A proline set into a helix stands out on this patch of a Pseudomonas glutathione transferase, among exposed hydrophobic side chains and scattered charges. The binder is an 86-residue helical minibinder. All structures and binding verdicts here are computed predictions, with no experiment behind them.

Target sequence: MPNNLKLVSHGLCPFVQRVAIALLEKNIAFERETIDLANKPEWFLAISPSGKVPLLIVGEEEESQTVLFESFPICEFIEDEYRQVPLHPTVPLKRAKHRAWMEFSTAAMGDAWGMINSTDKEGFVHKASELRGKLMKLDSALVAGPYFEGAEFSMVDVVMAPIFRFFEVLNSPVHNVVLDGLPRVEAWRQSLMTRPSVRQAVSADYSENLRKFLIDRSAYVVSDCPV

Starting binder sequence: SKILRPENSNEENAEWLRSFFERRVEALREASGGLLAEKRREAREKFDRQYERFEESGFSEDAFVDLFFLALKLLNELQKAVDRLQ

The two are predicted to dock like this:
Amino acid sequence: MPNNLKLVSHGLCPFVQRVAIALLEKNIAFERETIDLANKPEWFLAISPSGKVPLLIVGEEEESQTVLFESFPICEFIEDEYRQVPLHPTVPLKRAKHRAWMEFSTAAMGDAWGMINSTDKEGFVHKASELRGKLMKLDSALVAGPYFEGAEFSMVDVVMAPIFRFFEVLNSPVHNVVLDGLPRVEAWRQSLMTRPSVRQAVSADYSENLRKFLIDRSAYVVSDCPV
Amino acid sequence: SKILRPENSNEENAEWLRSFFERRVEALREASGGLLAEKRREAREKFDRQYERFEESGFSEDAFVDLFFLALKLLNELQKAVDRLQ
Repeated sequence: MPNNLKLVSHGLCPFVQRVAIALLEKNIAFERETIDLANKPEWFLAISPSGKVPLLIVGEEEESQTVLFESFPICEFIEDEYRQVPLHPTVPLKRAKHRAWMEFSTAAMGDAWGMINSTDKEGFVHKASELRGKLMKLDSALVAGPYFEGAEFSMVDVVMAPIFRFFEVLNSPVHNVVLDGLPRVEAWRQSLMTRPSVRQAVSADYSENLRKFLIDRSAYVVSDCPV
Repeated sequence: SKILRPENSNEENAEWLRSFFERRVEALREASGGLLAEKRREAREKFDRQYERFEESGFSEDAFVDLFFLALKLLNELQKAVDRLQ
């Protein structure tokens, strides 16, 4: 019997996207509960140890529900519980390597988020350089595409897709200064952005909403003059 | 060829930035079918003047950051001009 699943969500959260992509890849039905992160409801604070999204609420009845937190453990639960469309390789050593790249991608997410949110020039240059350094390591690790491990879509693709989605709001010079000379990463980004689960993980107005969020924060990447 | 890296000196990163800027200007020349020569010349002149200021500053971090953002600004202006040809 399938579980009732509710994804406690925010429209701009990249870690929520990881969970949504995994669920969509496996064609799993789920509900979304969008919360206001600026005014977190009391029920959310009562069940969230870290006060962060995503949460995955599993079960039909309030007394029998389990609340999972942290995007990585949530994605691993989905992989373990729902065996269709495997997102991990079956060989344990290869799974361990994929999980290592998933951890690496979390560090790269911090650099990407820091870069697009930067309101000072030195911070932007530093984060762009840090992100590029990590993408260079990924470029060296990639095989013939379209995905991280070749033809098979994997959890490494799931966790990297939200990072590449940020590039959809960047002007061409910023995009290129990060990705110049990284042809395998660029091809990988393009493949992920055309994957149906990745496209469907966010609302149609995601890019508009992200731009508005960044404008409200006076971020350099969305200014009329990016200097 | 040089590569933009957090562990590089400002001078090393600026050398990469100059090569990057020139590769992007050449890509835009090709995309425009050779049109917009004056705009490309002006962009190169502005970049070169700022590069000289960076060198005169003793390769200071502040001057590198200014050069970096000038490169992005000039390329954005050229990209917009190329887009208007469509």

That proline is the target's P173, near F124, V125 and V177. The binder meets the site with its N-terminal loop and helices 1 and 3. Each mutant is built on the current lead and compared with it.

Does I3->E sacrifice predicted binding strength? No, it improves greatly. In the binder's N-terminal loop, isoleucine rests against the target's M136. Glutamate keeps that contact and adds a salt bridge to the target's R132, which likely explains the gain. Elsewhere, binder L4 picks up target S129, and binder R24 pairs with target D180. This mutant becomes the current lead.

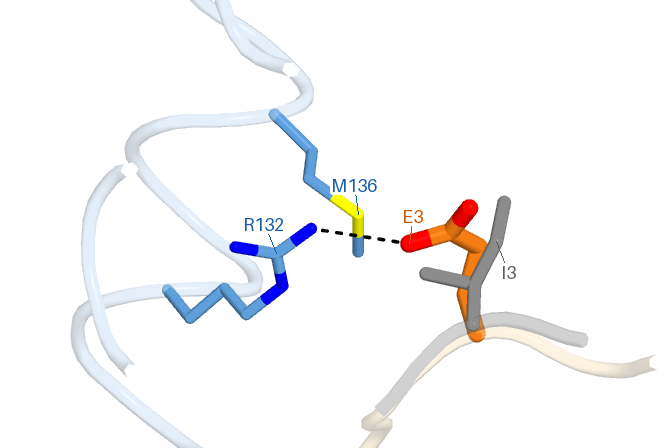
I3->E beside the target's R132 and M136, with the old side chain gray, the new one orange and target residues blue. Throughout, dashed lines are the polar contacts of just the one model drawn; the discussion ignores those that don't recur across predictions.

After L4->Y + V65->Q, how well does the binder bind? Probably far less well, by the prediction. In the loop, tyrosine keeps leucine's contacts with the target's S129 and R132 and adds a backbone hydrogen bond to R132. On helix 3, glutamine still touches target E122 and V125 but loses K121. Binder D66 gains a salt bridge to K121, while binder R24 loses its own to D180. A polar side chain may cover V125 poorly, but either change could be responsible.

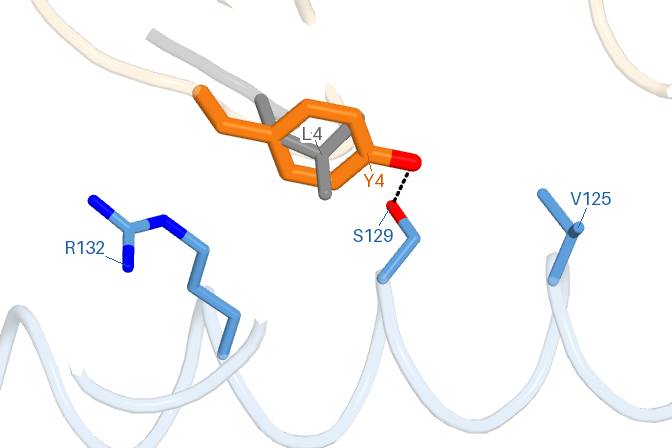
L4->Y with the target's V125, S129 and R132.

Would ordering F64->L give me a better binder than I have now? No, a much worse one is predicted. In the current lead, this helix 3 phenylalanine lies against the target's V125. With leucine, the model finds no reliable way to seat the binder. The ring may fill space that leucine cannot, at the interface or within the binder itself.

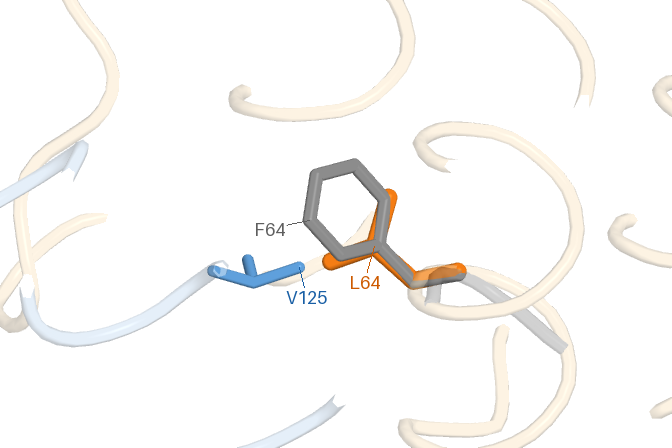
F64->L laid onto the earlier pose, near the target's V125.

Is predicted strength lost with F64->L + L75->Q? Yes, a great deal. Leucine 64 makes no lasting contact with the target, and glutamine 75, replacing a helix 3 leucine that sits against target P173, only grazes P173 and N176. The binder shifts, and its E3 loses both R132 and M136. Since F64->L is costly alone, the glutamine's share is unclear.

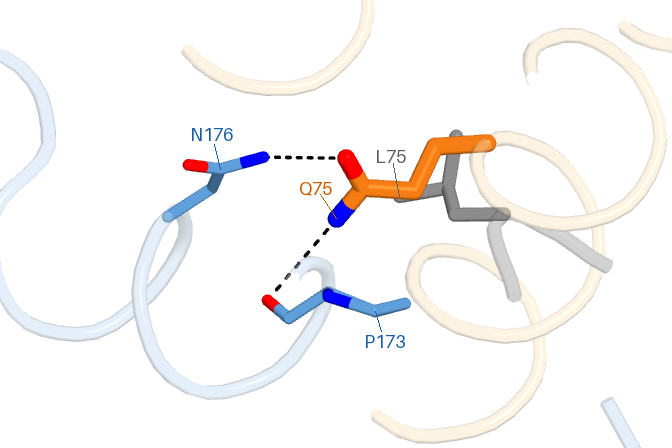
L75->Q with the target's P173 and N176.

How well does the binder bind after F20->K + L70->F? Probably much less well, as the model cannot place it with confidence. The binder's F20, on helix 1, lies across the target's N176, V177 and D180, while L70, on helix 3, has no regular target contact. Lysine might seem to suit D180, but it gives up a broad nonpolar face over V177. The added bulk at 70 could also contribute.

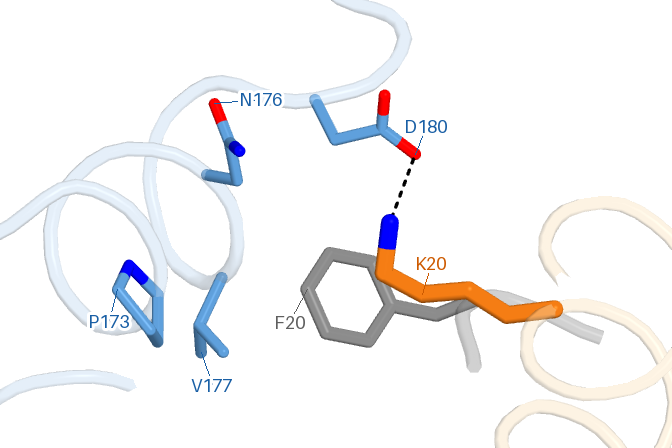
F20->K with the target's P173, N176, V177 and D180.

Would F20->A + L70->T be a better binder to order? No, it is predicted to be far worse, again with no dependable placement. Alanine removes the ring that covers the target's V177 and its neighbors, and threonine alters a position that does not hold the target. Losing the ring is the likelier cause, though it is not tested alone.

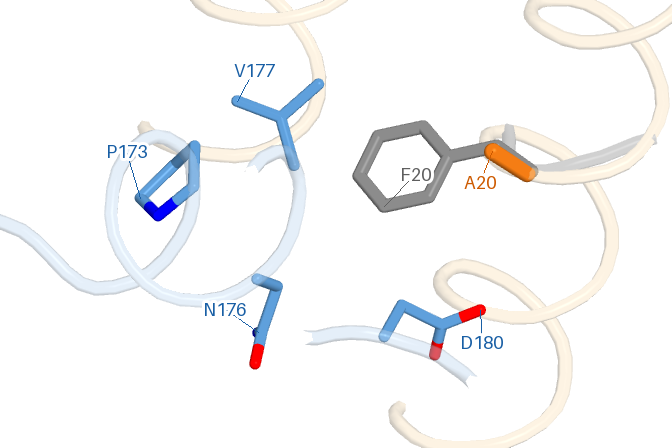
F20->A laid onto the earlier pose, near the target's P173, N176, V177 and D180.

Does L4->Y + W16->E give up predicted strength? Yes, heavily, and the binding arrangement becomes uncertain. The binder's W16, on helix 1, spans the target's R132 and V177, and L4 lies against S129 and R132. Glutamate could in principle pair with the arginine, but it offers little cover for the valine. L4->Y has now appeared in two weaker mutants, so the tryptophan's loss cannot take all the blame with certainty.

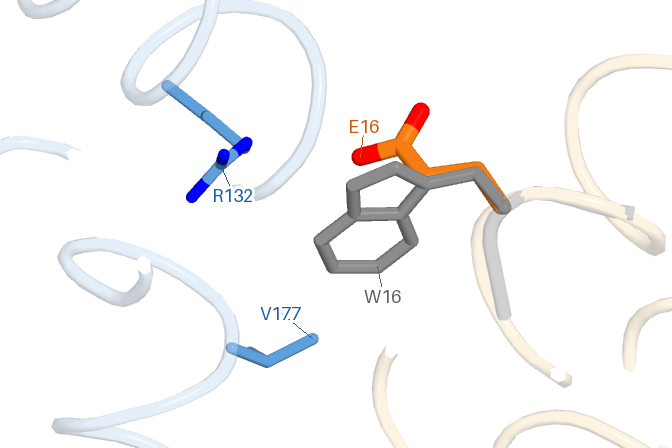
W16->E laid onto the earlier pose, near the target's R132 and V177.

After R23->D, how good is binding? The prediction is that it is far poorer. Arginine on helix 1 forms a salt bridge with the target's D180, and aspartate puts a negative charge beside that same acid. Binder L4 also loses touch with target R132. Trading attraction for repulsion is the natural reading of this single change.

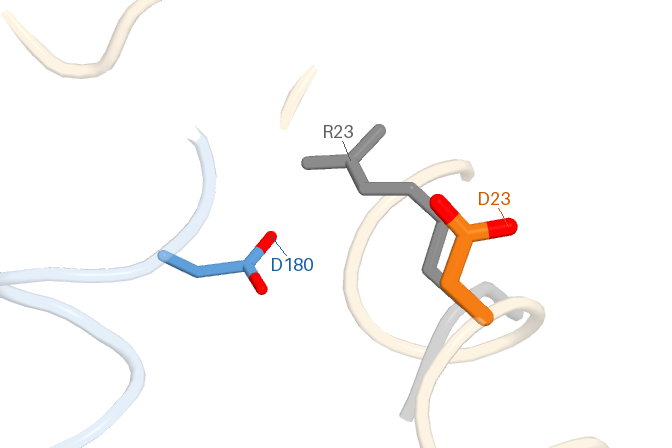
R23->D with the target's D180.

Would ordering F69->V + L70->T get me a better binder? Yes, a better one is predicted. On helix 3, F69 touches the target's K121, F124, V125 and Y220, and valine keeps only K121 and Y220. Binder L72 now reaches F124 and binder D66 pairs with K121, although binder N76 leaves P173. Position 70 has no persistent target contact before or after. The smaller residue at 69 may let the helix settle more comfortably, but the changes are not separated. Both pass into the current lead.

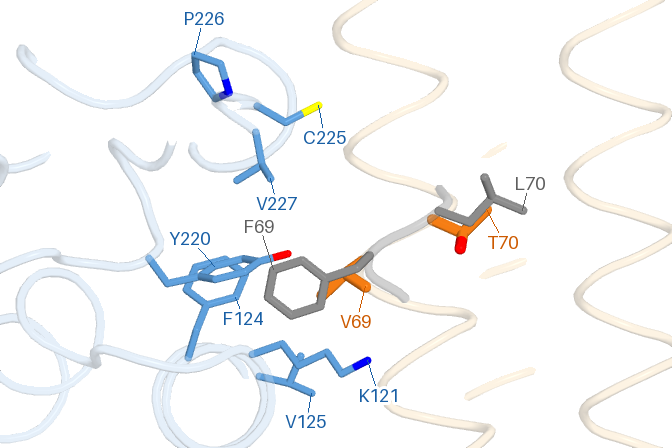
F69->V + L70->T with the target's K121, F124, V125, Y220, C225, P226 and V227.

Does F68->Y + L75->E come at a cost in predicted strength? Yes, a large one, and the model no longer settles on a position for the binder. On helix 3, F68 nestles against the target's F124, V125 and V177, and L75 covers P173. The changes bring a hydroxyl and a charge to these nonpolar surfaces. Either might be hard to bury without a polar partner.

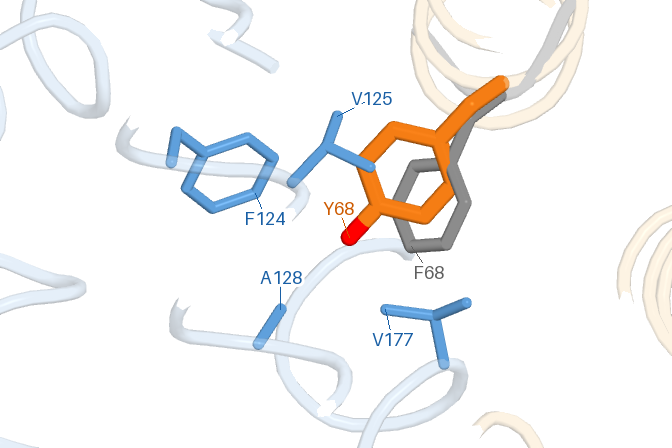
F68->Y laid onto the earlier pose, near the target's F124, V125, A128 and V177.

With R24->Q, how well does the binder bind? Probably about as well as before, according to the model. This helix 1 arginine touches the target's N176 and forms a salt bridge with D180. Glutamine stays against N176 and hydrogen-bonds to both, which seems to make up for the lost charge. With no clear gain, the current lead keeps R24.

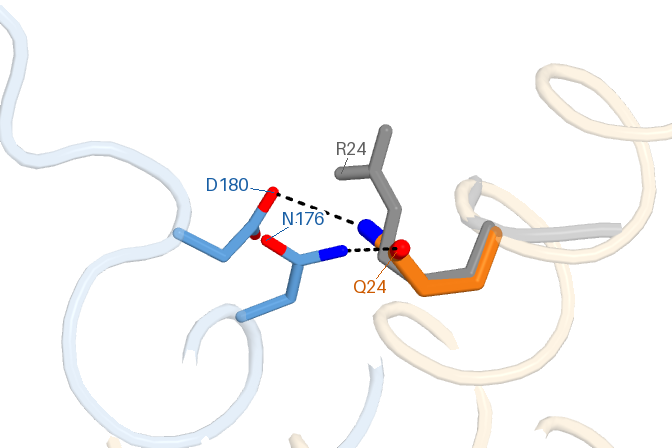
R24->Q with the target's N176 and D180.

Would I get a better binder by ordering F20->L + L75->H? No, expect a much worse one, with no trustworthy modelled pose. Leucine keeps position 20 hydrophobic but lacks the flat ring that lies over the target's N176, V177 and D180. Histidine puts a more polar group where leucine meets target P173. Every replacement of F20 has fared badly, though always alongside another change.

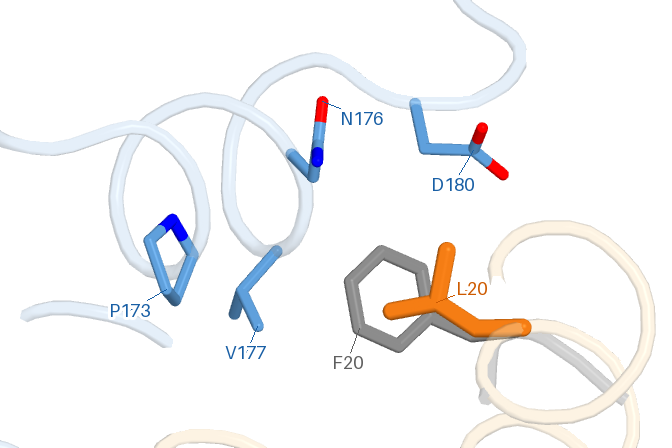
F20->L with the target's P173, N176, V177 and D180.

Does G33->E + L36->N sacrifice predicted strength? No, it improves. Both positions lie in a binder loop, and neither holds the target before or after, so the contacts do not explain the result. A more polar loop might suit the binder's own fold, but that is a guess. The current lead takes both changes.

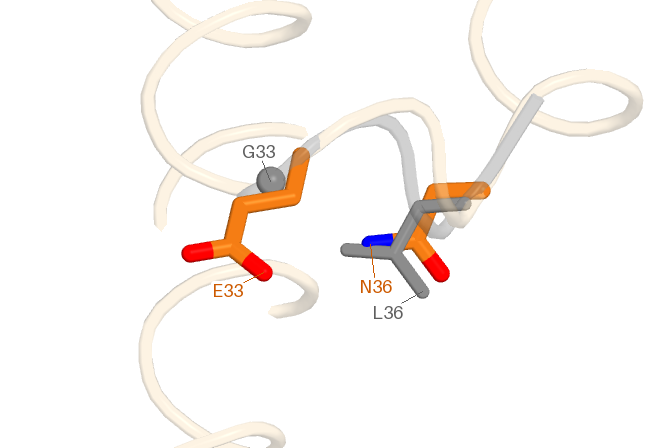
G33->E + L36->N, with no target residue close enough to draw.

After D66->V + K73->W, how well does it bind? Probably far less well, with the predicted placement in doubt. On helix 3, D66 forms a salt bridge with the target's K121, while K73 lies against target P226 and shares a backbone-to-backbone hydrogen bond with it. Valine cannot supply the charge, and tryptophan may crowd the target's C-terminal tail. Either could account for the drop.

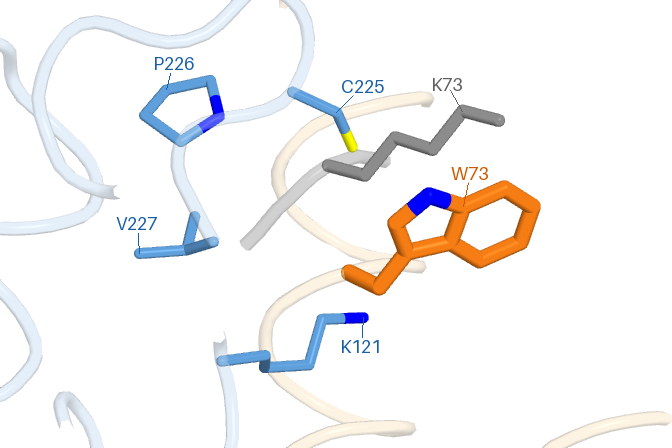
K73->W with the target's K121, C225, P226 and V227.

Would ordering P6->S + L75->F give me a better binder? No, the prediction is for a much worse one. The loop proline rests on the target's S129 and E130, and serine keeps no stable contact. Phenylalanine 75 retains target P173 and adds N176, while binder K73 reaches C225 and binder N76 returns to P173. However, binder E3 loses its salt bridge to R132. Proline may brace the loop that positions E3, though the larger ring at 75 could also disturb the fit.

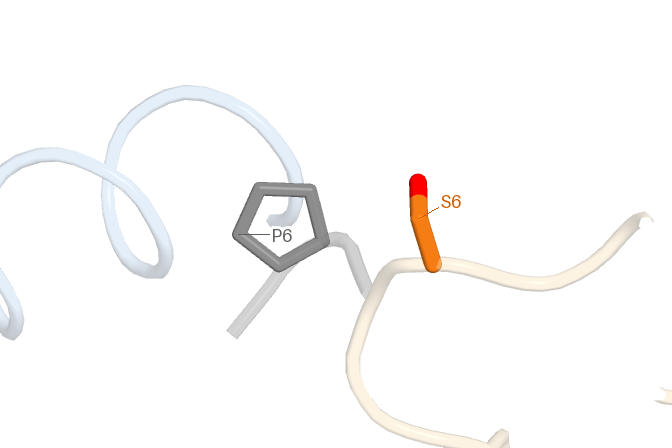
P6->S with the old binder laid onto the new pose, and no target residue close enough to draw.

The best design overall carries I3->E + G33->E + L36->N + F69->V + L70->T. It is predicted to bind far better than the starting binder, with a confidently modelled interface.

Final binder sequence: SKELRPENSNEENAEWLRSFFERRVEALREASEGLNAEKRREAREKFDRQYERFEESGFSEDAFVDLFVTALKLLNELQKAVDRLQ

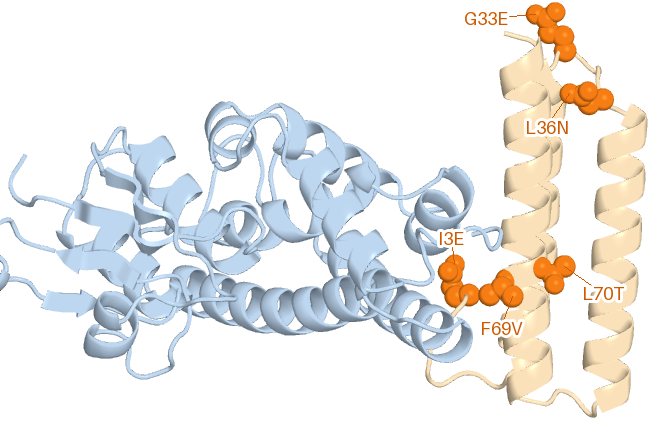
The final complex, with the target pale blue, the binder pale orange and side chains that differ from the start as orange spheres.

What does this target want from a binder? The predictions favor nonpolar cover for the target's F124, V125, P173 and V177, supplied by the binder's W16, F20, F64, V65, F68, L72 and L75. Of these, F64 has the most direct support, since most evidence for the others comes from paired changes or contacts alone. Bigger is not always better, as valine serves at 69 alongside threonine at 70.

Around that patch, the predictions favor complementary charges: an acid at binder position 3 for the target's R132, arginine at 23 for D180, and aspartate at 66 for K121. Position 24 accepts either arginine or glutamine facing N176 and D180. They also favor keeping L4 and P6 in the loop and K73 against the target's tail, with E33 and N36 away from the interface. They argue against placing an acid beside D180, shrinking the rings at 16, 20 and 64, or bringing polar groups onto the hydrophobic patch.